Target, a YcfA-like protein from Bacillota (possibly one domain of it): MGKFEKLLKRFNQHPVPLDISYQEAARLLLVIGCSMRKRSGSHRVFTYLGYSKLIVLMENENLRPYQVQDIKDLLKYIGIKAR

Starting binder, a nanobody (VHH): QVQLVESGGGLVQAGGSLRLSCAVSGRTSDIYLAGWFRQAPGKEREFVATIIISIGYTLYADSVKGRFTISRDTAKNMVFLQMNSLKIEDTALYYCAVRKYPAGPITESEDAYDYWGQGTQVTVSS

The predicted pose of the binder on its target:
């Protein structure tokens, strides 16, 4: 109940968070309706039907700032307001 | 493959409250959105509220924001609309609707919903 909302707030932190794990981000993307495919190595590619940009995360790595922003952009497209 | 049955409508005085229920049956495991729409006499059907089932995120029409609350009970496959501070203008036939698969933005459009109930009447008197 509060876990999803807490994670959303972390995406809006100032400064941009460096401690969001792959596992947290992947779970978020899956529960909001993304599909995931494995690519080479640790690359994990997330897609959402109707959204043109791919979100690429690295398994076992925390998110870099551009990946945080990519996820925030998808949330905005869907209409899920963070914070 | 999904059936929806609304209940809880009735006659209520302005300022009063009602709780609508929507029982969802059939193949319910992949429902993405559940929502409420309403249609007043002589008007087009309009969006009231929706919820993303998996995460509980809600969206409301401006006309009901702060007065109505959508919720769900996933174990019982139920969707609810708590209506408080009812106004005469809330008088309408209220429909429950669901969409099965995630695609595009969450939306107020009827076109986004695949299955519909028969409606339950809410009448608000002065």
């Amino acid at each position: 109940m509060g876990k999803f909302e807490k994670l959303l707030k972390r995406f809006n932190q100032h400064p941009v968070p460096l401690d969001i794990s792959y596992q947290e981000a992947a779970r978020l993307l899956l529960v909001i309706g993304c599909s995931m495919r494995k690519r080479s190595g640790s690359h994990r590619v997330f897609t959402y039907l109707g959204y043109s940009k791919l979100i690429v995360l690295m398994e076992n790595e925390n998110l870099r700032p551009y990946q945080v922003q990519d996820i925030k952009d998808l949330l905005k497209y869907i209409g899920i307001k963070a914070r | 493959q999904v059936q929806l049955v609304e209940s809880g409508g009735g006659l209520v005085q302005a300022g009063g409250s009602l709780r609508l229920s929507c029982a969802v049956s059939g193949r319910t495991s992949d429902i993405y959105l559940a929502g409420w729409f309403r249609q007043a006499p002589g008007k087009e059907r309009e969006f009231v509220a929706t919820i993303i089932i998996s995460i509980g995120y809600t969206l409301y029409a401006d006309s009901v924001k702060g007065r109505f609350t959508i919720s769900r009970d996933t174990a019982k496959n139920m969707v609810f609309l708590q209506m408080n501070s009812l106004k005469i203008e809330d008088t309408a036939l209220y429909y429950c609707a669901v969409r099965k698969y995630p695609a595009g933005p969450i939306t107020e459009s009827e076109d986004a919903y695949d299955y519909w109930g028969q409606g339950t009447q809410v009448t608000v008197s002065s």

The site combined the target's helix residues F4, V31, I32, Y77 and I78 with its loop residues G33, Y48, L49 and G79 to K81, a largely hydrophobic surface with backbone groups available for hydrogen bonding. The nanobody met it with Y32 of CDR1, I52, S54, I55 and Y57 of CDR2, and P102 to I106 of CDR3. Numbering is sequential along each chain and follows no antibody scheme.

All structures were computer models, and effects on binding were predicted from them rather than measured. Each mutant was made from the running best, initially the starting nanobody.

## Mutant 1: I52→L, A103→R

In the binder, I52 had rested against target I80, and A103 against target L49. Predicted affinity rose, and this mutant became the running best.

L52 only grazed target V31 and I80, while R103 kept the L49 contact. Target R83 joined the interface, packing with binder Y57 and hydrogen-bonding to the backbone of binder T58, although binder I106 lost target G79. Recruiting R83 may explain the gain, but neither mutation could be credited alone.

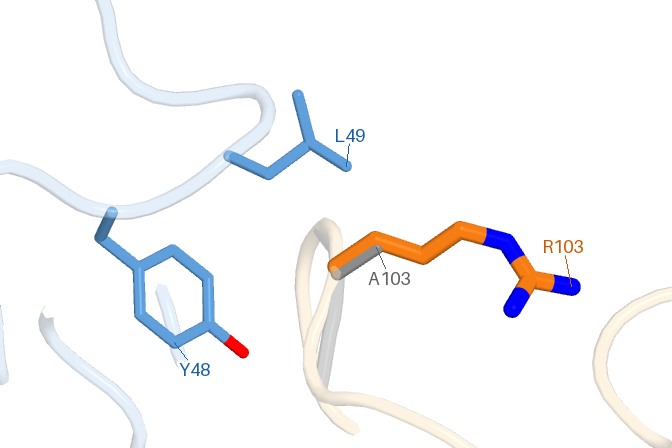
A103→R near target Y48 and L49, with the old side chain gray, the new one orange and target residues blue. Each close-up shows one of several predicted models, with close polar atoms joined by dashes; the text follows the consensus of the predictions, so the two can differ.

## Mutant 2: S54→T, P105→G

S54 had touched target V31 and hydrogen-bonded to its backbone, and P105 had lain against target Y77 and I78. The mutant underperformed badly in silico and was dropped.

T54 retained the hydrogen bond without the packing, and G105 hardly reached either of proline's partners. Glycine probably cost CDR3 both nonpolar surface and rigidity, though the threonine may have contributed.

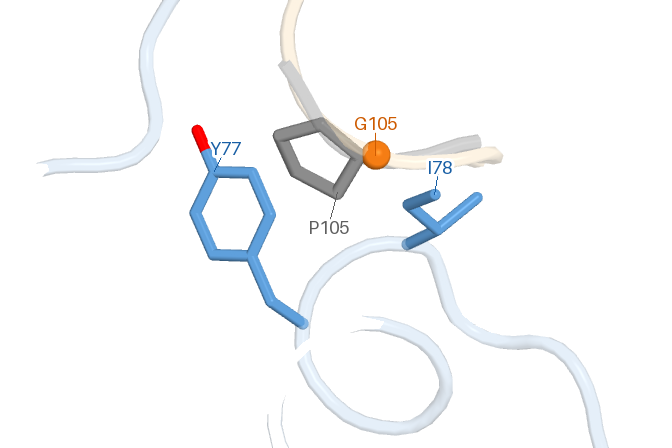
P105→G beside target Y77 and I78.

## Mutant 3: Y32→M, S54→T

Y32 had packed against target I32 and hydrogen-bonded to its backbone and to target Y48, while S54 had engaged target V31. Predicted affinity fell sharply, so the running best stood.

M32 still touched I32 but made neither hydrogen bond, whereas T54 preserved serine's contacts. Binder T58 also lost its bond to target R83, and binder P102 its contact with Y48. The missing tyrosine hydroxyl was a plausible cause, although S54→T had now appeared in two poor mutants.

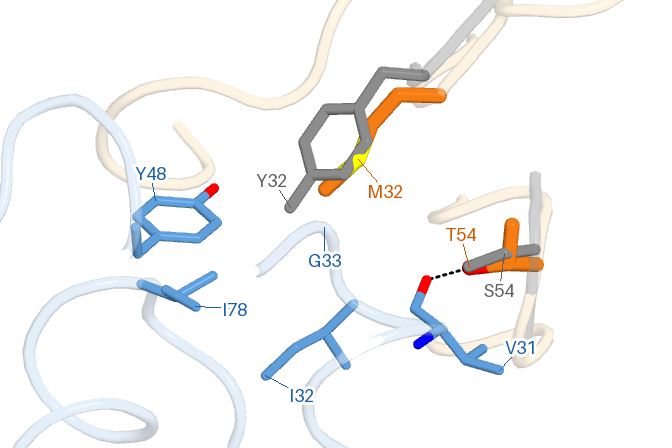
Y32→M and S54→T with target V31, I32 and Y48.

## Mutant 4: P105→V, I106→D

P105 had contacted target Y77 and I78, and I106 had held I78 through packing and a backbone-to-backbone hydrogen bond. The pair was predicted to impair binding severely and was not kept.

No reliable pose emerged, leaving the new contacts unknown. Aspartate is costly to remove from water and may have been ill suited to the nonpolar surface of I78.

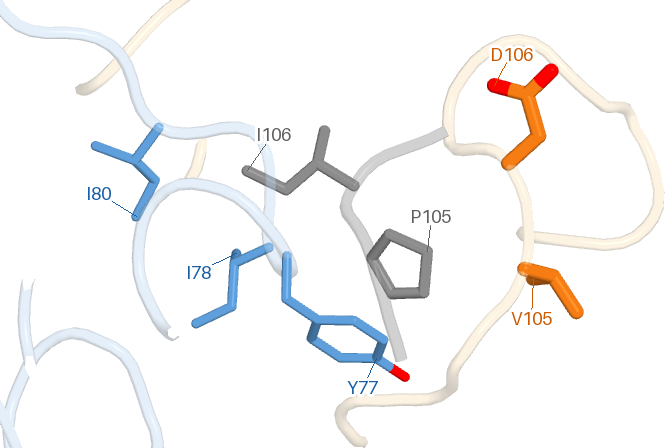
P105→V and I106→D laid onto the earlier design's pose, near target Y77, I78 and I80.

## Mutant 5: S54→D, I106→G

S54 had bonded to the target backbone at V31, and I106 at I78, each also packing against its partner. In silico, the mutant greatly underperformed the running best.

The nanobody could not be placed with confidence. Aspartate may have been unfavorable beside V31, and glycine, though still capable of a backbone bond, offered no side chain to cover I78.

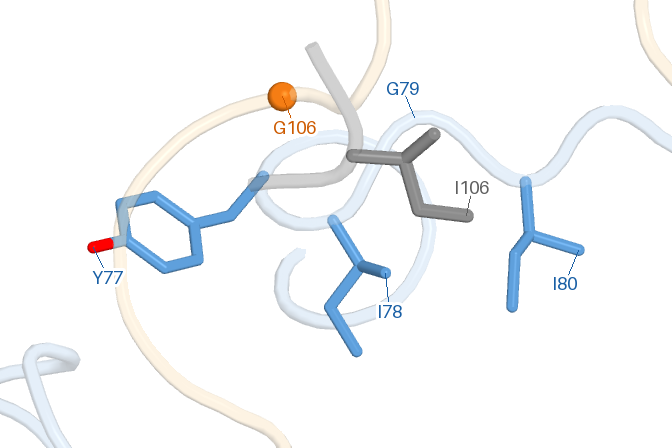
I106→G with target Y77, I78, G79 and I80.

## Mutant 6: Y32→D, G104→P

Y32 had bridged target I32 and Y48, and the backbone of G104 had hydrogen-bonded to Y48 and to the backbone of target L49. A steep fall in predicted affinity ruled the pair out.

The binding pose was uncertain. Proline lacks an amide hydrogen and restricts backbone angles, so it could have disrupted glycine's bonds. Aspartate was probably too short to stand in for tyrosine.

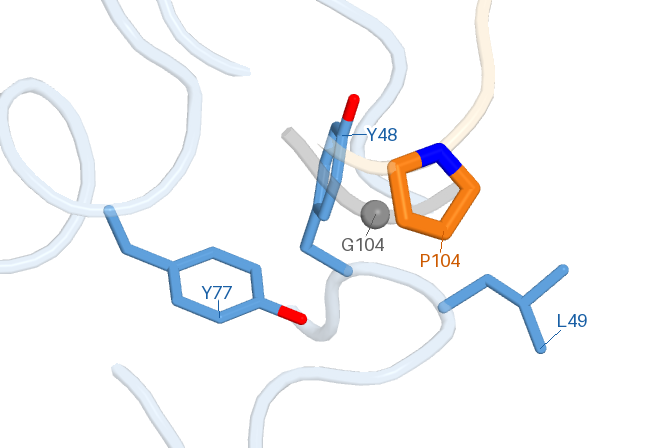
G104→P near target Y48, L49 and Y77.

## Mutant 7: T58→P, P105→F

The backbone of T58 had bonded to target R83, and P105 had sat against target Y77 and I78. These mutations were predicted to impair binding greatly, and both were discarded.

Without a dependable pose, the cause stayed open. Proline may have distorted the backbone at position 58, while phenylalanine replaced a compact, constrained residue with a much bulkier one.

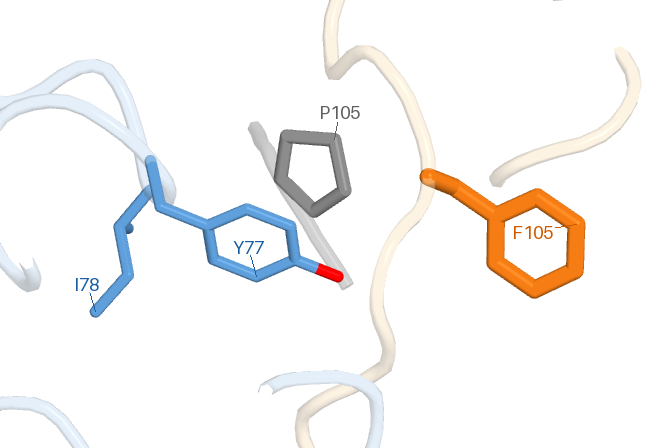
P105→F laid onto the earlier design's pose, beside target Y77 and I78.

## Mutant 8: Y57→A, G104→R

Y57 had lain along target I80, K81 and R83 and bonded to the target backbone at G79 and K81. G104 had bonded to target Y48 and L49. Predicted affinity fell far below that of the running best.

Modelling gave no trustworthy arrangement. Alanine presumably could not span the target's C-terminal stretch as tyrosine had, and arginine may have crowded the close backbone approach of CDR3.

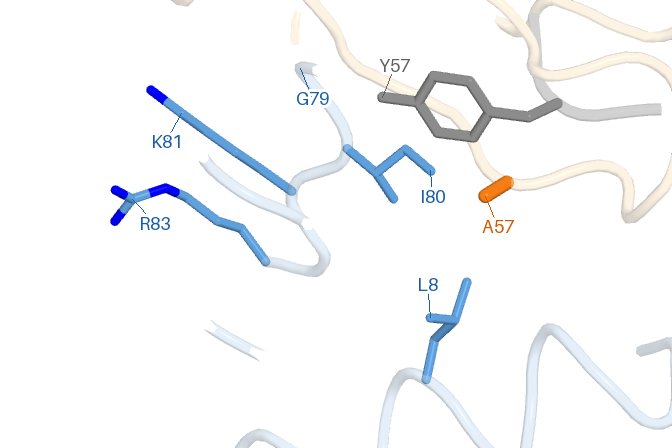
Y57→A with target G79, I80, K81 and R83.

## Mutant 9: G104→R, P105→V

These CDR3 neighbors had supplied backbone bonds to target Y48 and L49 (G104) and packing against target Y77 and I78 (P105). The mutant underperformed by a wide margin in silico and was set aside.

R104 merely brushed Y48, and both bonds were gone. V105 kept proline's partners, while binder I55 gained target I32 and binder I106 gained target I80. Extra packing apparently could not offset the lost bonds, the loss of proline's rigidity, or both.

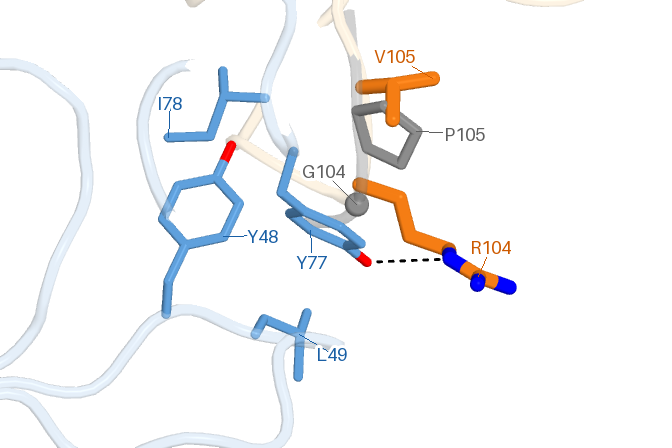
G104→R and P105→V with target Y48, L49, Y77 and I78.

## Mutant 10: Y32→N, Y57→G

Both tyrosines had combined packing with hydrogen bonds, Y32 at target I32 and Y48, and Y57 along target G79 to K81 and R83. Replacing them was predicted to impair binding heavily, and the running best was unchanged.

No convincing pose was found. Neither replacement offered an aromatic ring or a far-reaching hydroxyl, so two anchoring points were probably weakened together.

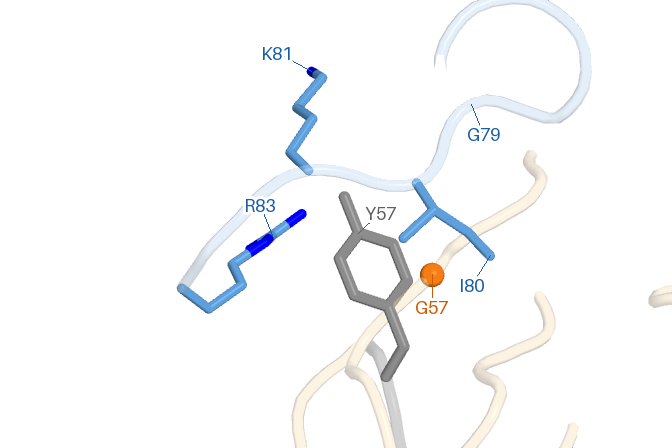
Y57→G beside target G79, I80, K81 and R83.

## Mutant 11: S109→G, A112→G

Neither S109 nor A112, both in CDR3, had made consistent contact with the target. The mutant outperformed the running best in silico and replaced it.

The glycines made no lasting contact either. Binder I106 regained target G79, while binder Y57 lost its bond to G79 and binder P105 lost target I78. These contacts did not explain the gain; perhaps the glycines eased strain in the loop.

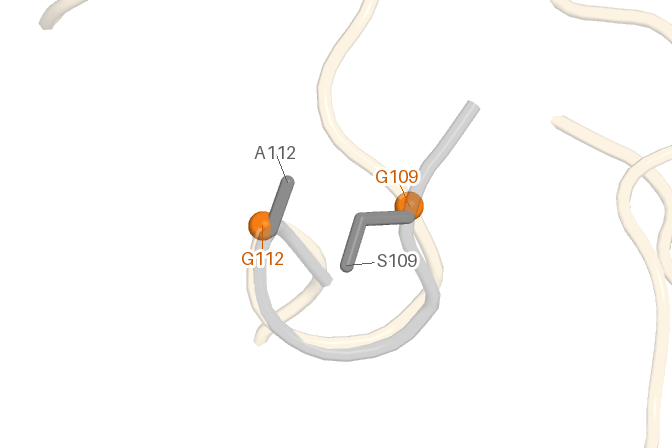
S109→G and A112→G, with no target residue near enough to be drawn.

## Mutant 12: Y57→R, P105→K

In the new running best, Y57 had touched target I80 and bonded to the backbone of target K81, and P105 had touched target Y77. Predicted affinity fell steeply, and neither mutation was retained.

R57 kept the K81 bond and formed a salt bridge with target E5, but left I80 and lay against the like-charged target R83. K105 touched Y77 and bonded to its backbone. Binder L52 gained packing, whereas binder Y32, P102 and I106 each lost some. Repulsion and lost packing may have outweighed the new polar bonds.

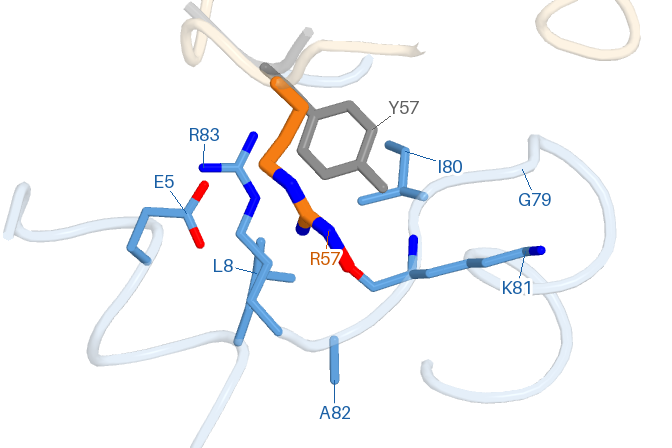
Y57→R with target E5, I80, K81 and R83.

## Mutant 13: Y32→N, P102→G

Y32 had bonded to target I32 and Y48, and P102 had nestled against target G33 and Y48. This combination strongly underperformed in silico and went no further.

Its pose was too uncertain to read contacts from. Removing both rings probably left target Y48 poorly supported, and glycine may also have loosened this contacting part of CDR3.

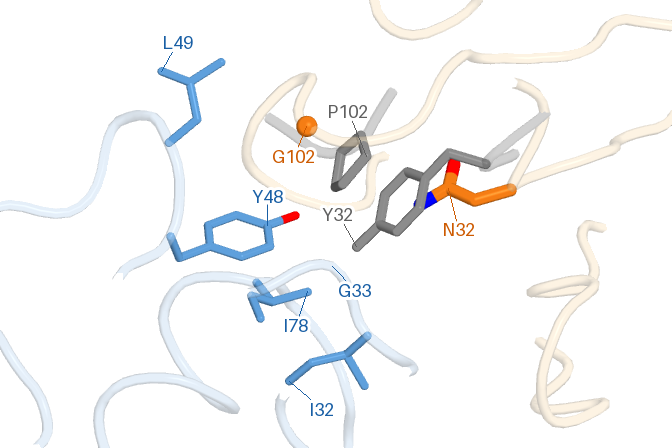
Y32→N and P102→G near target I32, G33 and Y48.

## Mutant 14: R103→T, T107→D

R103 had leaned on target L49, while T107 had only skimmed target I78 and G79. Predicted affinity fell, though less than in the preceding mutant, and the running best stayed.

T103 kept the L49 contact and added a hydrogen bond to its backbone, and D107 grazed I78. The contacts did not account for the decline, although a negative charge near hydrophobic I78 may have been costly.

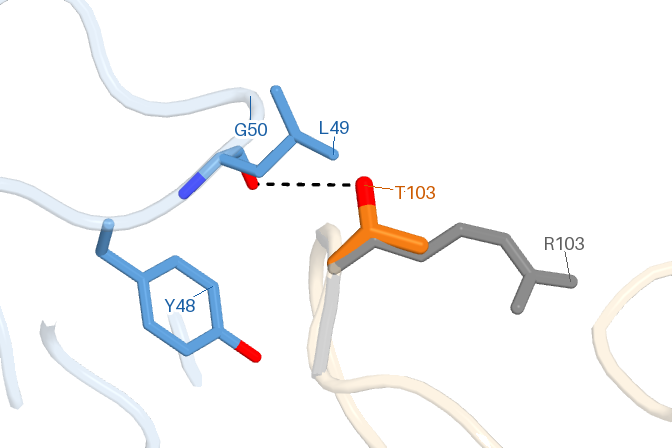
R103→T beside target Y48, L49 and G50.

## Mutant 15: Y57→D, P102→E

Y57 had engaged target I80 and the K81 backbone, and P102 had covered target G33 and Y48. The two acidic residues were predicted to impair binding severely and were rejected.

The complex could not be modelled reliably. Both mutations put a strongly hydrated carboxylate where a ring had packed, which was likely a poor match for these mostly nonpolar contacts.

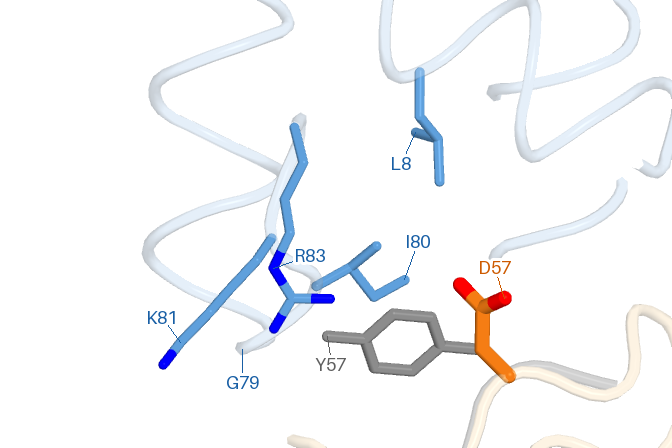
Y57→D laid onto the earlier design's pose, near target I80, K81 and R83.

## Mutant 16: I55→V, K100→R

I55 had packed against target F4 and V31, whereas K100 had no stable partner on the target. Predicted affinity rose, and both mutations were carried into the running best.

V55 kept both partners, R100 likewise had no stable one, and binder Y57 gained contact with F4. The smaller valine may have made room for that tyrosine, but an indirect effect of R100 could not be excluded.

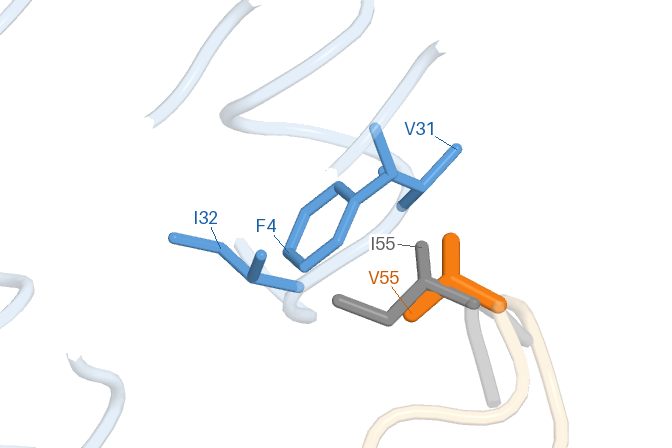
I55→V with target F4, V31 and I32.

## Mutant 17: T58→I, P102→V

T58 had bonded through its backbone to target R83, and P102 had rested on target G33 and Y48. In silico, the mutant underperformed heavily, leaving the running best in place.

I58 lost the bond and scarcely reached R83. V102 kept proline's partners, and binder P105 regained target I78. The lost bond or a less constrained CDR3 may have been responsible, though the contacts changed little for so large a decline.

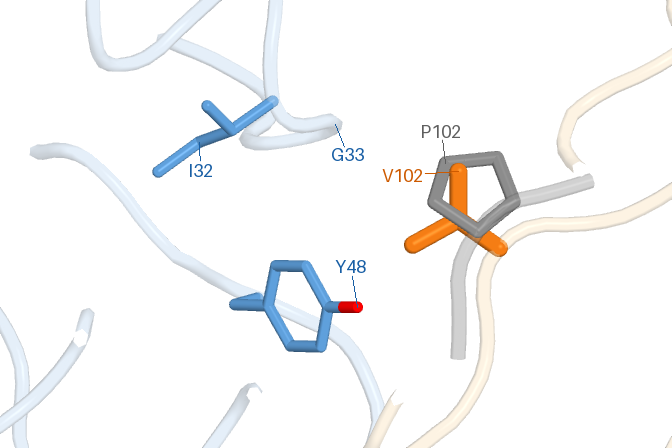
P102→V near target I32, G33 and Y48.

## Mutant 18: L52→K, P105→I

L52 had made only glancing contact with target I80, and P105 had packed against target Y77. Predicted affinity fell a long way, and the pair was not adopted.

No pose was secure enough to interpret. Lysine may have brought charge too near hydrophobic I80, and isoleucine, though nonpolar, could not restrain the backbone as proline had.

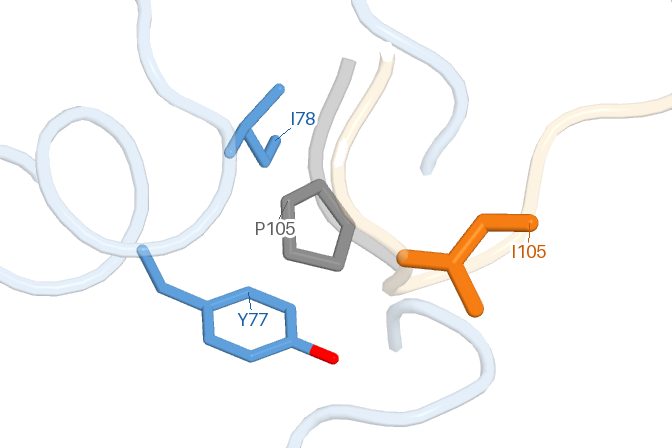
P105→I laid onto the earlier design's pose, with target Y77 and I78.

## The final design and what the target wants

Mutant 16 was the overall best. It carried I52→L, I55→V, K100→R, A103→R, S109→G and A112→G, had a confidently predicted interface, and far outperformed the starting nanobody in silico.

Final sequence: QVQLVESGGGLVQAGGSLRLSCAVSGRTSDIYLAGWFRQAPGKEREFVATILISVGYTLYADSVKGRFTISRDTAKNMVFLQMNSLKIEDTALYYCAVRRYPRGPITEGEDGYDYWGQGTQVTVSS

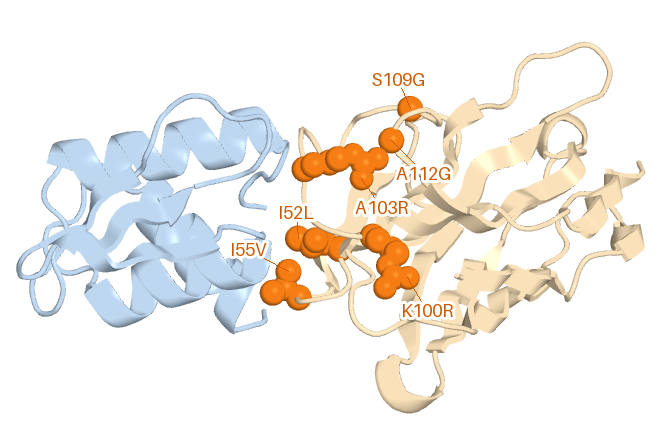
The final complex, with the target pale blue, the binder pale orange and side chains that differ from the start as orange spheres.

The predictions favored a binder that covered the target's hydrophobic side chains while hydrogen-bonding to its backbone. Tyrosine did both jobs at binder position 32, facing target I32 and Y48, and at 57, facing target F4, I80, K81 and R83. Elsewhere in CDR2, the favored arrangement had a small serine at 54 bonded to target V31, a compact aliphatic residue at 55 against F4 and V31, and the T58 backbone bonded to R83.

In CDR3, the predictions favored prolines at 102 and 105 against target Y48 and Y77, respectively, glycine at 104 for backbone bonds to target Y48 and L49, and hydrophobic isoleucine at 106 against target I78 and G79. Position 103 accommodated arginine alongside L49.

They argued against removing the tyrosine or proline rings, adding bulk at 104, or introducing charge at 57, 102, 105 or 106, even where a new polar bond formed. Predicted gains came with all of these residues intact, mostly alongside conservative swaps and changes outside the direct contacts. Because mutations were always made in pairs, each single-position preference remains an inference.